Target (Vitellogenin domain-containing protein, from Bacteria): MYNYISIQPYKIQQNQYIPCQLPQGNRNYTIVDKNKVDHFVSQKEAALPYLTDILIHSNNETQIVETLHIVNSMLDNGVKGIEKMYPVLSRFNNTTSPNIQTYLAGIYRKTQVPDAFGPLIKMLIQNSIRPQTSNFDPNEEIGGAILSYISDRFKNQPQK
Starting binder (a 74-residue minibinder): NNIVSALKYLFSMFMKRNGYPPEKEREFLKKFRSFAKSATDEESIVESLKELKKKLDDEELKQFLELLIEALED

Backbone model:
């Protein structure tokens, strides 16, 4: 396996986040089967307790990343209620894993949970030394999420 | 300084995405570094951002700094 956690564009959604490319720096990622993603997407909100239970109890980075990827894909397909997972997702706000950070930032960008804005900035600060252990830069996703929150705040300004 | 480097990265992303020419980006980052030279923690960074905001004429950058300050003071 090279495992590639997402069968790379499980679906290209016109207005939605496209999952991150293959992770690097941890070569044992599990590829998330398209059928598995489609299964969770089809279950919609009913799958959330199961995925939440995994995030509460797992200490396995591959399993955590797989689960966060599935949640991102569910958001891309319009599944509701994921913002309610924030208390569990926030367990990972202080992670040093670039892959967890990347998928977590994607979830925060898409859900716009207000409480995640400060944590996103702190994650960026935590990663101020460039993460040279992978082919991707989690600060690109974290920064994008921060800017998405800022753009949303600009829309709520009466002028400018 | 890790905080300064992180914020510099974020400012660069913001300015590129909003169409600022490279010269304006370079000028702003130079100002930021000057104001944040001795910042070592979140509180001193917030003070540096407030001082920087006072010296800017660009309303979009001032708005961006204001939101960032609010988030860090939270």
């Amino acid at each position: 396996m090279y495992n590639y956690i997402s069968i790379q564009p499980y679906k290209i959604q016109q207005n939605q986040y496209i999952p991150c490319q293959l992770p690097q720096g941890n070569r044992n990622y599990t590829i998330v089967d398209k059928n598995k993603v489609d299964h969770f997407v089809s279950q919609k909100e009913a799958a959330l307790p199961y995925l939440t239970d995994i995030l509460i109890h797992s200490n396995n980075e591959t399993q955590i990343v797989e689960t966060l990827h599935i949640v991102n894909s569910m958001l891309d397909n319009g599944v509701k209620g994921i913002e309610k997972m924030y208390p569990v997702l926030s367990r990972f706000n202080n992670t040093t894993s670039p892959n967890i950070q990347t998928y977590l930032a994607g979830i925060y960008r898409k859900t716009q949970v207000p409480d995640a804005f400060g944590p996103l900035i702190k994650m960026l600060i935590q990663n101020s030394i460039r993460p040279q252990t992978s082919n991707f830069d989690p600060n690109e996703e974290i920064g994008g999420a921060i800017l998405s929150y800022i753009s949303d705040r600009f829309k709520n300004q009466p002028q400018k | 300084n890790n905080i300064v480097s992180a914020l510099k990265y974020l400012f660069s992303m913001f300015m590129k995405r909003n169409g600022y020419p490279p010269e304006k980006e370079r000028e702003f980052l130079k100002k930021f570094r000057s104001f944040a030279k001795s910042a070592t923690d979140e509180e001193s960074i917030v003070e540096s951002l407030k001082e920087l905001k006072k010296k800017l004429d660009d309303e979009e950058l001032k708005q961006f700094l204001e939101l960032l300050i609010e988030a860090l003071e939270d």

The site was a mostly greasy surface formed by helices of the target. Phe117, Ile121, Leu124, Ile125 and Ile129 lined one part of it, and Ile146, Leu147, Ile150 and Phe154 another. Polar groups sat among them, notably Ser128, Asn139 and Arg153, and Gly143 left a spot with no side chain.

The starting binder covered this surface with helices 1 and 4. From helix 1, Ile3, Ala6, Leu10, Met13 and Phe14 supplied most of the greasy contact. From helix 4, Phe64, Leu67, Leu68, Ala71 and Leu72 did the same, while Glu70 formed a salt bridge with the target's Arg153.

No measured binding data were used here: the structures and every effect described are computed predictions, and whether any of these designs really binds is unknown. Each round was compared with the reference, meaning the best design so far.

## Round 1: R17H and E70F

The first changes were R17H in helix 1 and E70F in helix 4. Together they were predicted to be deleterious, so the starting design remained the reference. Arg17 had rested against the target's Leu147, and Glu70 had held its salt bridge with the target's Arg153. The variant's pose was too uncertain to show what replaced those contacts. Phenylalanine carries no charge and cannot form a salt bridge, which may have been part of the cost, but the two changes were not separated.

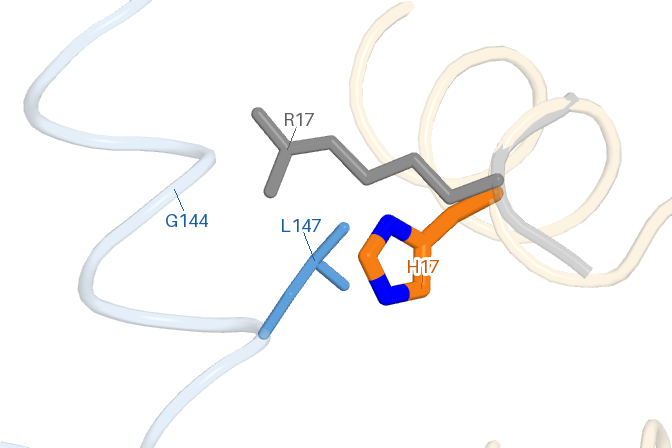
Close-up of R17H, the variant laid onto the earlier design's pose, with the target's Gly144 and Leu147; the old side chain is gray, the new one orange and the target's residues blue. Here and below, any dashes link polar atoms that lie close in one sampled model; some don't hold up in repeat predictions, and the text doesn't count them.

## Round 2: R17D and L72M

This round paired R17D in helix 1 with L72M, near the end of helix 4. The pair was predicted to be neutral, and the reference was kept. Asp17 made only slight contact with the target's Leu147, where Arg17 had lain against it. Met72 moved from the target's Ile121 to Ile125, and its backbone hydrogen-bonded to Lys122. Elsewhere, the backbone hydrogen bond from the binder's Asn2 to the target's Ser128 disappeared. Gains and losses may simply have offset each other, since methionine is still a greasy side chain.

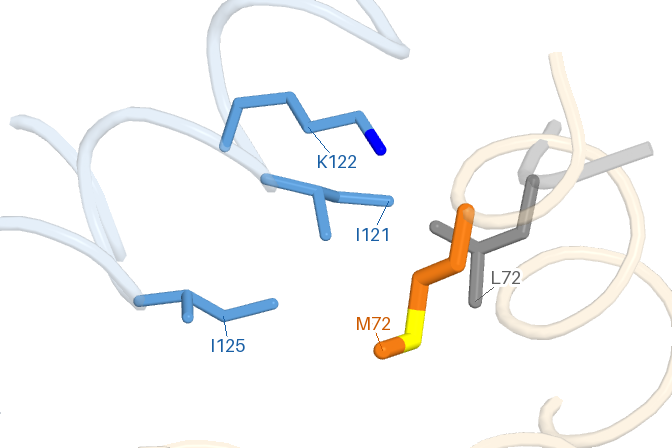
Close-up of L72M with the target's Ile121, Lys122 and Ile125.

## Round 3: I3T and L10M

Both changes fell in helix 1: I3T near its start and L10M further along. Predicted affinity was far lower, and the reference did not change. Ile3 had covered the target's Ile125, while Leu10 had reached Leu124, Ile146 and Leu147. No reliable pose was obtained for the variant, so its new contacts could not be read. Threonine is more polar than isoleucine and probably suited Ile125 less well. How much of the large drop belonged to L10M was left open.

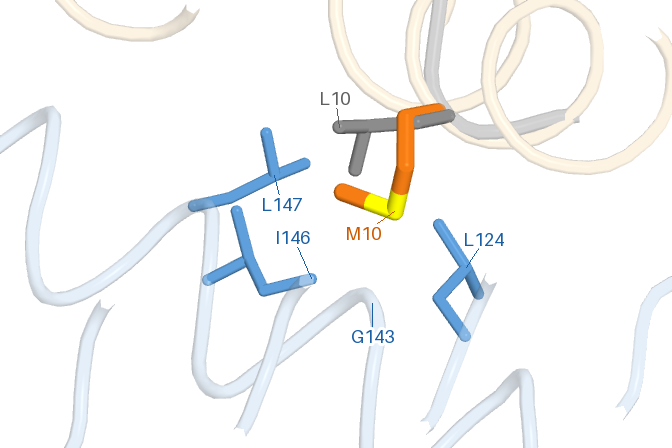
Close-up of L10M, the variant laid onto the earlier design's pose, with the target's Leu124, Gly143, Ile146 and Leu147.

## Round 4: Q63F

A single change was made in helix 4, Q63F. It strongly outperformed the reference in silico and became the new reference. Gln63 had touched only the target's Phe154. Phe63 kept that contact and added Arg153 and Gln157. Nearby, the binder's Glu60 now also met Phe154, while its Phe14 let go of it. The likely reason is that an aromatic ring offers the target's Phe154 a larger, greasier partner than glutamine's polar amide. As the only change, Q63F could take the credit.

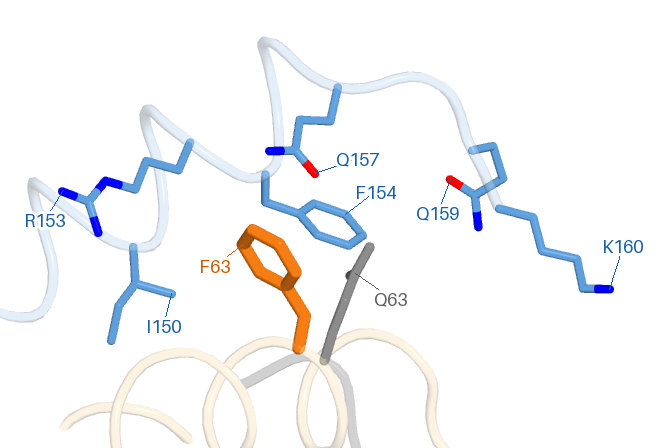
Close-up of Q63F with the target's Ile150, Arg153, Phe154, Gln157, Gln159 and Lys160.

## Round 5: F64W and L68M

Two greasy residues of helix 4 were exchanged for other greasy ones, F64W and L68M. The pair was expected to reduce affinity by a large margin, and the Q63F design stayed the reference. Trp64 still touched the target's Ile150, and Met68 still touched Ile121. The differences lay elsewhere in the binder: Asn2 lost Ile129, Ala6 lost Ile125 and Tyr9 lost Asn139, while Ile3 gained Ile129, Phe14 gained Phe154 and Leu72 gained Ile125. These mixed shifts do not explain so large a fall, and neither change could be blamed alone.

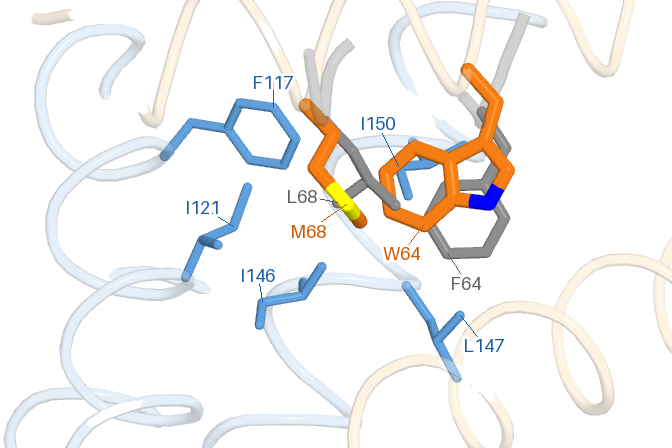
Close-up of F64W and L68M with the target's Phe117, Ile121, Ile146, Leu147 and Ile150.

## Round 6: M13F and L67S

M13F in helix 1 was combined with L67S in helix 4. Predicted affinity decreased sharply, and the reference was retained. Phe13 kept Met13's contacts with the target's Gly143 and Leu147 and added Gly144. Leu67 had spanned Phe117, Ile150 and Arg153, but Ser67 held only Ile150. The binder's Glu70 regained a salt bridge with Arg153, which did not rescue the design. Serine is small and polar, so it probably left much of leucine's greasy contact unfilled, though M13F may have contributed too.

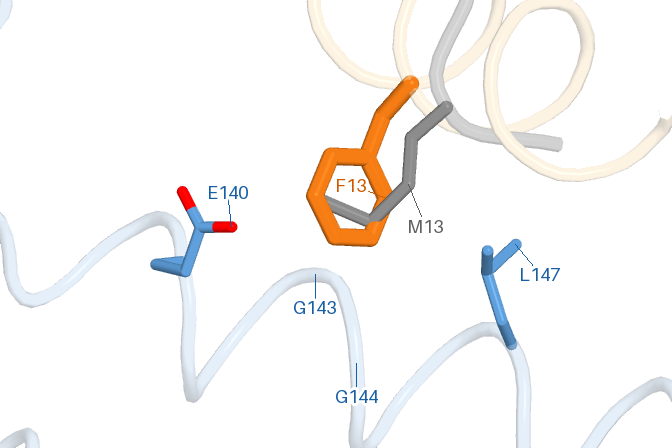
Close-up of M13F with the target's Glu140, Gly143, Gly144 and Leu147.

## Round 7: L10I

Only one residue differed here, L10I in helix 1. It underperformed the reference in silico by a wide margin and was not carried forward. Leu10 had touched the target's Leu124, Gly143, Ile146 and Leu147; Ile10 kept only Leu124 and Ile146. The binder's Tyr9 lost Asn139 and its Met13 lost Gly143, while Phe14 gained Ile150 and Phe154. Isoleucine is as greasy as leucine but branches closer to the backbone, so side-chain shape, rather than greasiness, was probably what mattered.

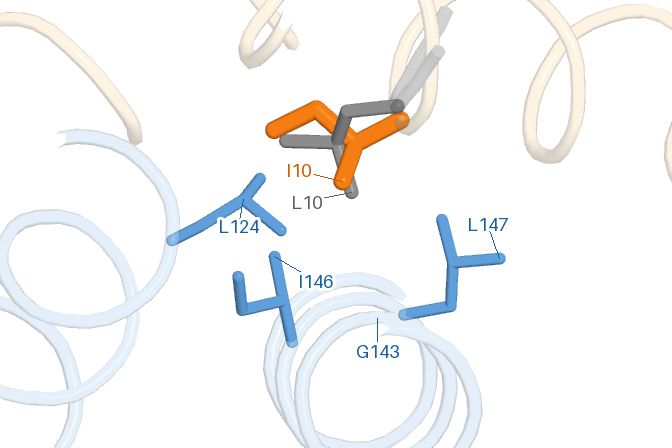
Close-up of L10I with the target's Leu124, Gly143, Ile146 and Leu147.

## Round 8: M13S and E42D

This round joined M13S in helix 1 to E42D in helix 3. The combination was predicted to be strongly deleterious, leaving the reference as it was. Met13 had covered the target's Gly143 and Leu147, whereas Ser13 made only marginal contact with Leu147. In the reference, Glu42 had formed a salt bridge with the target's Lys122; Asp42 made no lasting contact. The binder's Tyr9 also lost Asn139. Both new side chains are shorter than the old ones, which probably cost reach at both positions.

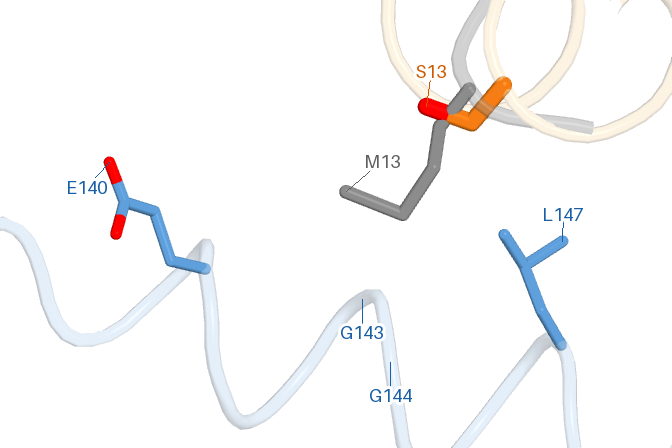
Close-up of M13S with the target's Glu140, Gly143, Gly144 and Leu147.

## Round 9: E42Y and E60L

Two acidic residues were replaced, with E42Y in helix 3 and E60L in helix 4. Predicted affinity was higher, and the design carrying both became the new reference. Glu42 gave up its salt bridge with the target's Lys122, and Tyr42 lay against Ile125 instead. Leu60 stayed on the target's Phe154, as Glu60 had. Uncharged, greasier side chains probably suited Ile125 and Phe154 better than acids did. The two changes came together, so the gain could not be divided between them.

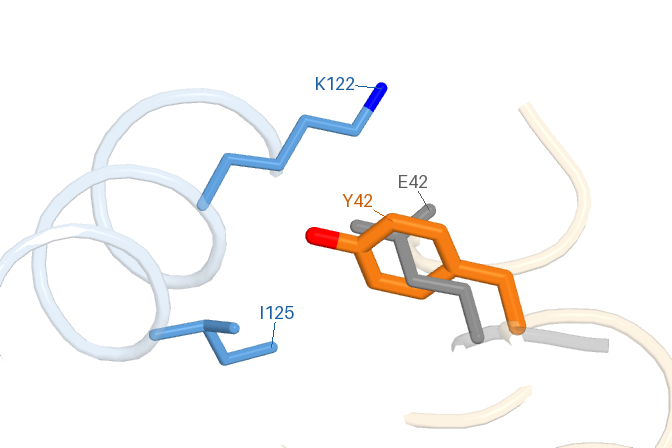
Close-up of E42Y with the target's Lys122 and Ile125.

## Round 10: A71Y

Near the end of helix 4, the small Ala71 was enlarged by A71Y. The change was predicted to be deleterious, and the reference stood. Ala71 had rested on the target's Phe117. Tyr71 left it for Gly118 and Ile121, and its side chain hydrogen-bonded to the backbone of Gly118. In helix 1, the binder's Arg17 lost its contact with Leu147. The added contacts did not pay off, perhaps because tyrosine was too bulky for a place that had held alanine.

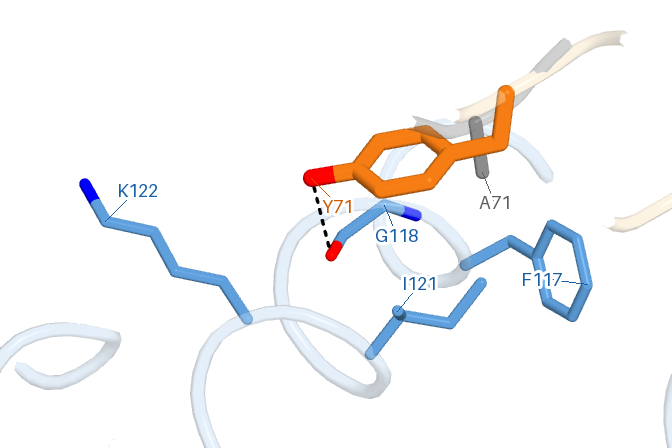
Close-up of A71Y with the target's Phe117, Gly118, Ile121 and Lys122.

## Round 11: L10Q and L72A

L10Q in helix 1 was tried alongside L72A in helix 4. The pair was expected to reduce affinity greatly, and the reference was unchanged. Leu10 had been set against the target's Ile146 and Leu147, while Leu72 had only light contact with Ile121 and Ile125. The variant's pose could not be trusted enough to read new contacts. Glutamine's polar amide probably fitted the greasy surface around Ile146 poorly. The share owed to L72A was unknown.

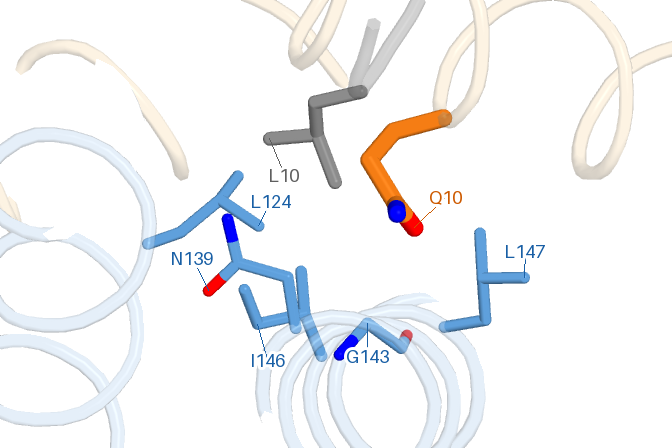
Close-up of L10Q with the target's Leu124, Asn139, Gly143, Ile146 and Leu147.

## Round 12: I3P

Position 3, near the start of helix 1, was changed alone by I3P. Predicted affinity was lower, and the change was dropped. Ile3 had touched the target's Ile125; Pro3 kept that contact and added Ile129. The binder's Tyr9, further along the helix, lost Leu124. Proline is smaller and more rigid than isoleucine, which may have made it a poorer partner here, although the contacts at position 3 itself showed no loss.

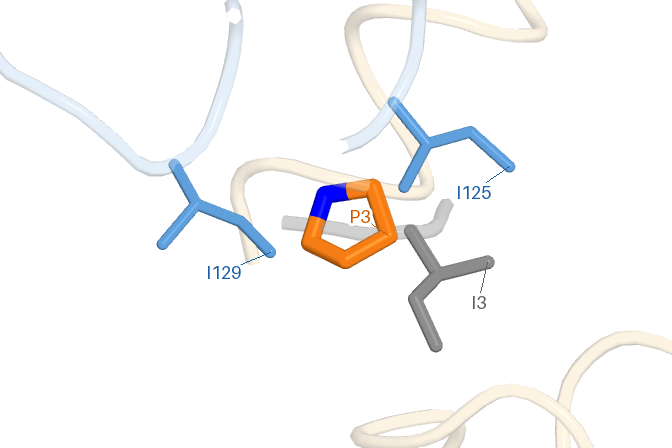
Close-up of I3P with the target's Ile125 and Ile129.

## Round 13: N2E

The neighboring residue was changed next, with N2E at the start of helix 1. It was predicted to be neutral, so the reference held. Asn2 had rested against the target's Ile129, and Glu2 did the same. With that contact preserved, the added negative charge seemed to be tolerated at this edge of the interface.

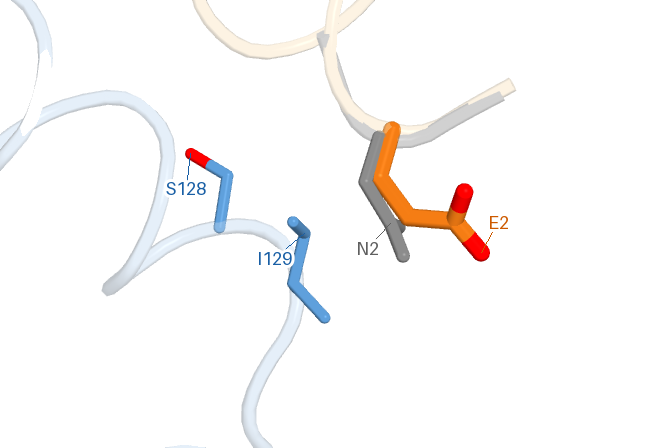
Close-up of N2E, the old binder laid onto the new pose, with the target's Ser128 and Ile129.

## Round 14: N2D and L67F

N2D in helix 1 was paired with L67F in helix 4. Together they underperformed the reference in silico, and neither was kept. Asp2 remained against the target's Ile129. Leu67 had touched Phe117, Ile150 and Arg153, while Phe67 kept Phe117 and Arg153 but lost Ile150. Phenylalanine's flat ring probably replaced leucine's branched shape imperfectly. Glutamate at position 2 had been neutral, which cast more suspicion on L67F without proving it responsible.

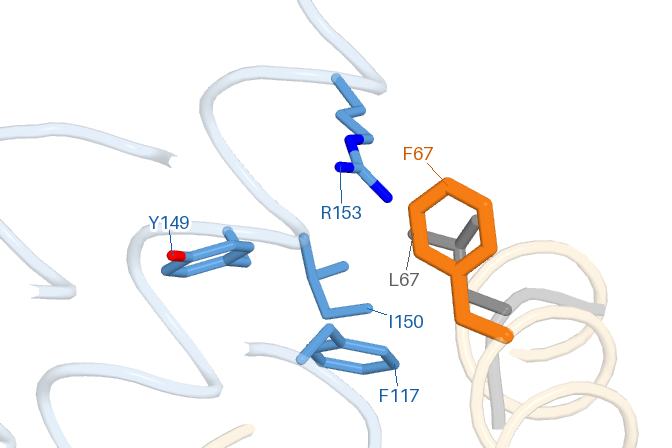
Close-up of L67F with the target's Phe117, Tyr149, Ile150 and Arg153.

## Round 15: F63D and L68P

Two greasy positions in helix 4 were changed by F63D and L68P. Predicted affinity was far lower, and the reference was kept. Phe63 had engaged the target's Arg153, Phe154 and Gln157, and Leu68 had covered Ile121. The model gave no dependable pose from which to read the replacements. Proline commonly disrupts helices, and aspartate lacks the greasy ring that Phe63 had offered, so either change could have done harm.

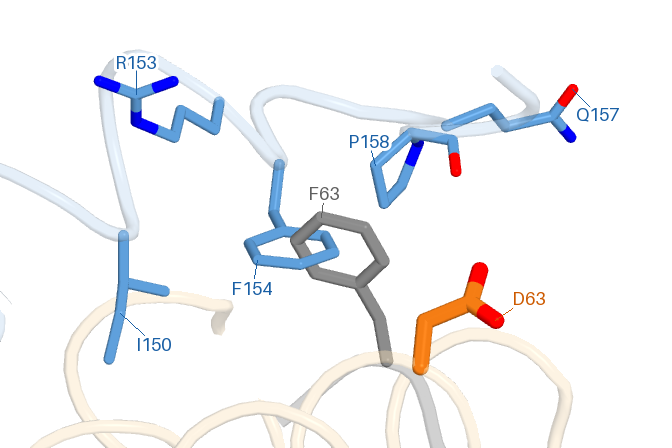
Close-up of F63D with the target's Ile150, Arg153, Phe154, Gln157 and Pro158.

## Round 16: M13R and L60Y

M13R in helix 1 came with L60Y in helix 4. The pair was predicted to be beneficial, and the design with both changes became the new reference. Met13 had covered the target's Gly143 and Leu147. Arg13 kept Gly143, lost Leu147, and used its side chain to hydrogen-bond to the backbone of Asn139 and Glu140. Tyr60 kept Leu60's contact with Phe154 and added Ile150. The binder's Tyr9 also gained a side-chain hydrogen bond to the backbone of Asn139. Arginine's long, polar side chain probably suited this stretch of exposed backbone, but the gain belonged to the pair.

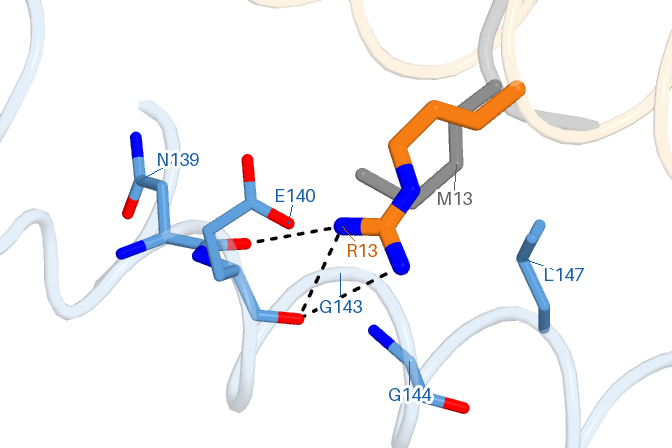
Close-up of M13R with the target's Asn139, Glu140, Gly143, Gly144 and Leu147.

## Round 17: L68D and A71F

L68D and A71F altered two nearby positions in helix 4. Predicted affinity fell steeply, and the reference was not replaced. Leu68 had covered the target's Ile121; Asp68 made only faint contact with Phe117 and Ile121. Phe71 exchanged Ala71's contact with Phe117 for Gly118 and Ile121. Elsewhere in the binder, Phe14 lost Ile150, Tyr42 lost a hydrogen bond to Gln126 and Leu72 lost Ile121, while Phe63 gained Ile150. A charged aspartate facing greasy Ile121 was probably unfavorable, though A71F could have added to the damage.

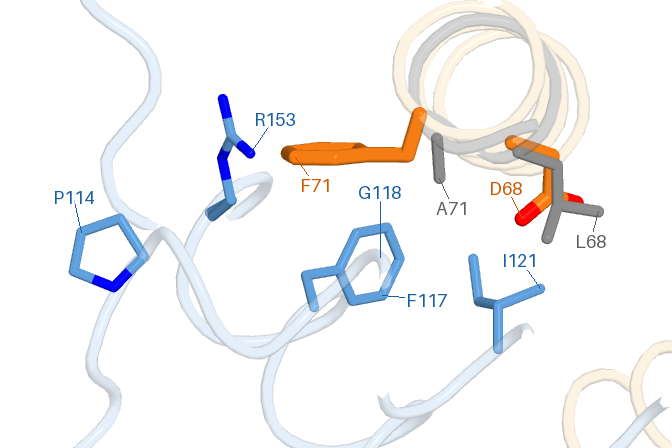
Close-up of A71F and L68D with the target's Phe117, Pro114, Gly118, Ile121 and Arg153.

## The best design and what this target wants

The best design overall was the one from Round 16, which carried M13R, E42Y, E60Y and Q63F relative to the start. Its predicted affinity was far higher than the starting design's.

Best binder: NNIVSALKYLFSRFMKRNGYPPEKEREFLKKFRSFAKSATDYESIVESLKELKKKLDDEYLKFFLELLIEALED

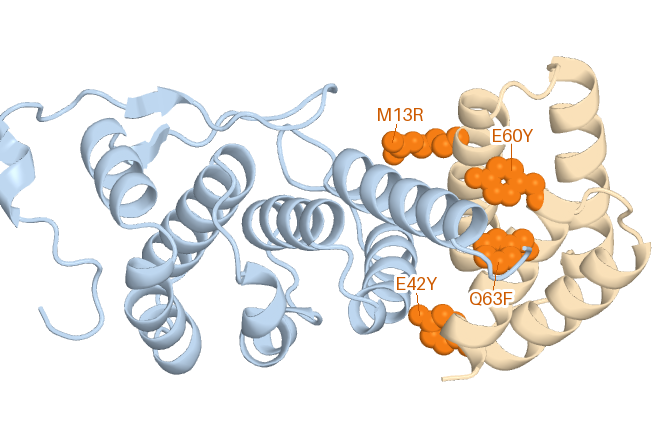
The whole final complex, with the target pale blue, the binder pale orange and the side chains that differ from the start shown as orange spheres.

The predictions favor a greasy core with selected polar contacts at its edges. In helix 4, position 63 wants an aromatic ring against the target's Phe154 and Arg153: Q63F alone brought a large predicted gain. Position 60, beside it, appears to accept leucine or tyrosine in place of glutamate, and position 42 in helix 3 appears to suit tyrosine near Ile125. Those gains came in pairs, so their individual worth is uncertain.

Position 10 in helix 1 favors leucine most clearly. Isoleucine alone was predicted to be much worse, and methionine and glutamine each appeared in poor pairs. Position 3 favors isoleucine over proline, and probably over threonine. At position 13, arginine reaching the backbone of Asn139 and Glu140 looks promising, while phenylalanine and serine appeared only in losing pairs.

Leucine remains the safest choice at positions 67 and 68, and phenylalanine at 64, though no change there was tested alone. Position 71 favors small alanine over tyrosine, and probably over phenylalanine. Position 2 looks tolerant, at least of glutamate. Positions 17, 70 and 72 remain unsettled, because their changes were always paired.

The main things to avoid are polar or charged replacements facing Ile121 or Ile146, proline within helix 4, and extra bulk at position 71. Added contacts alone are a poor guide, since several variants gained some and were still predicted to bind less well.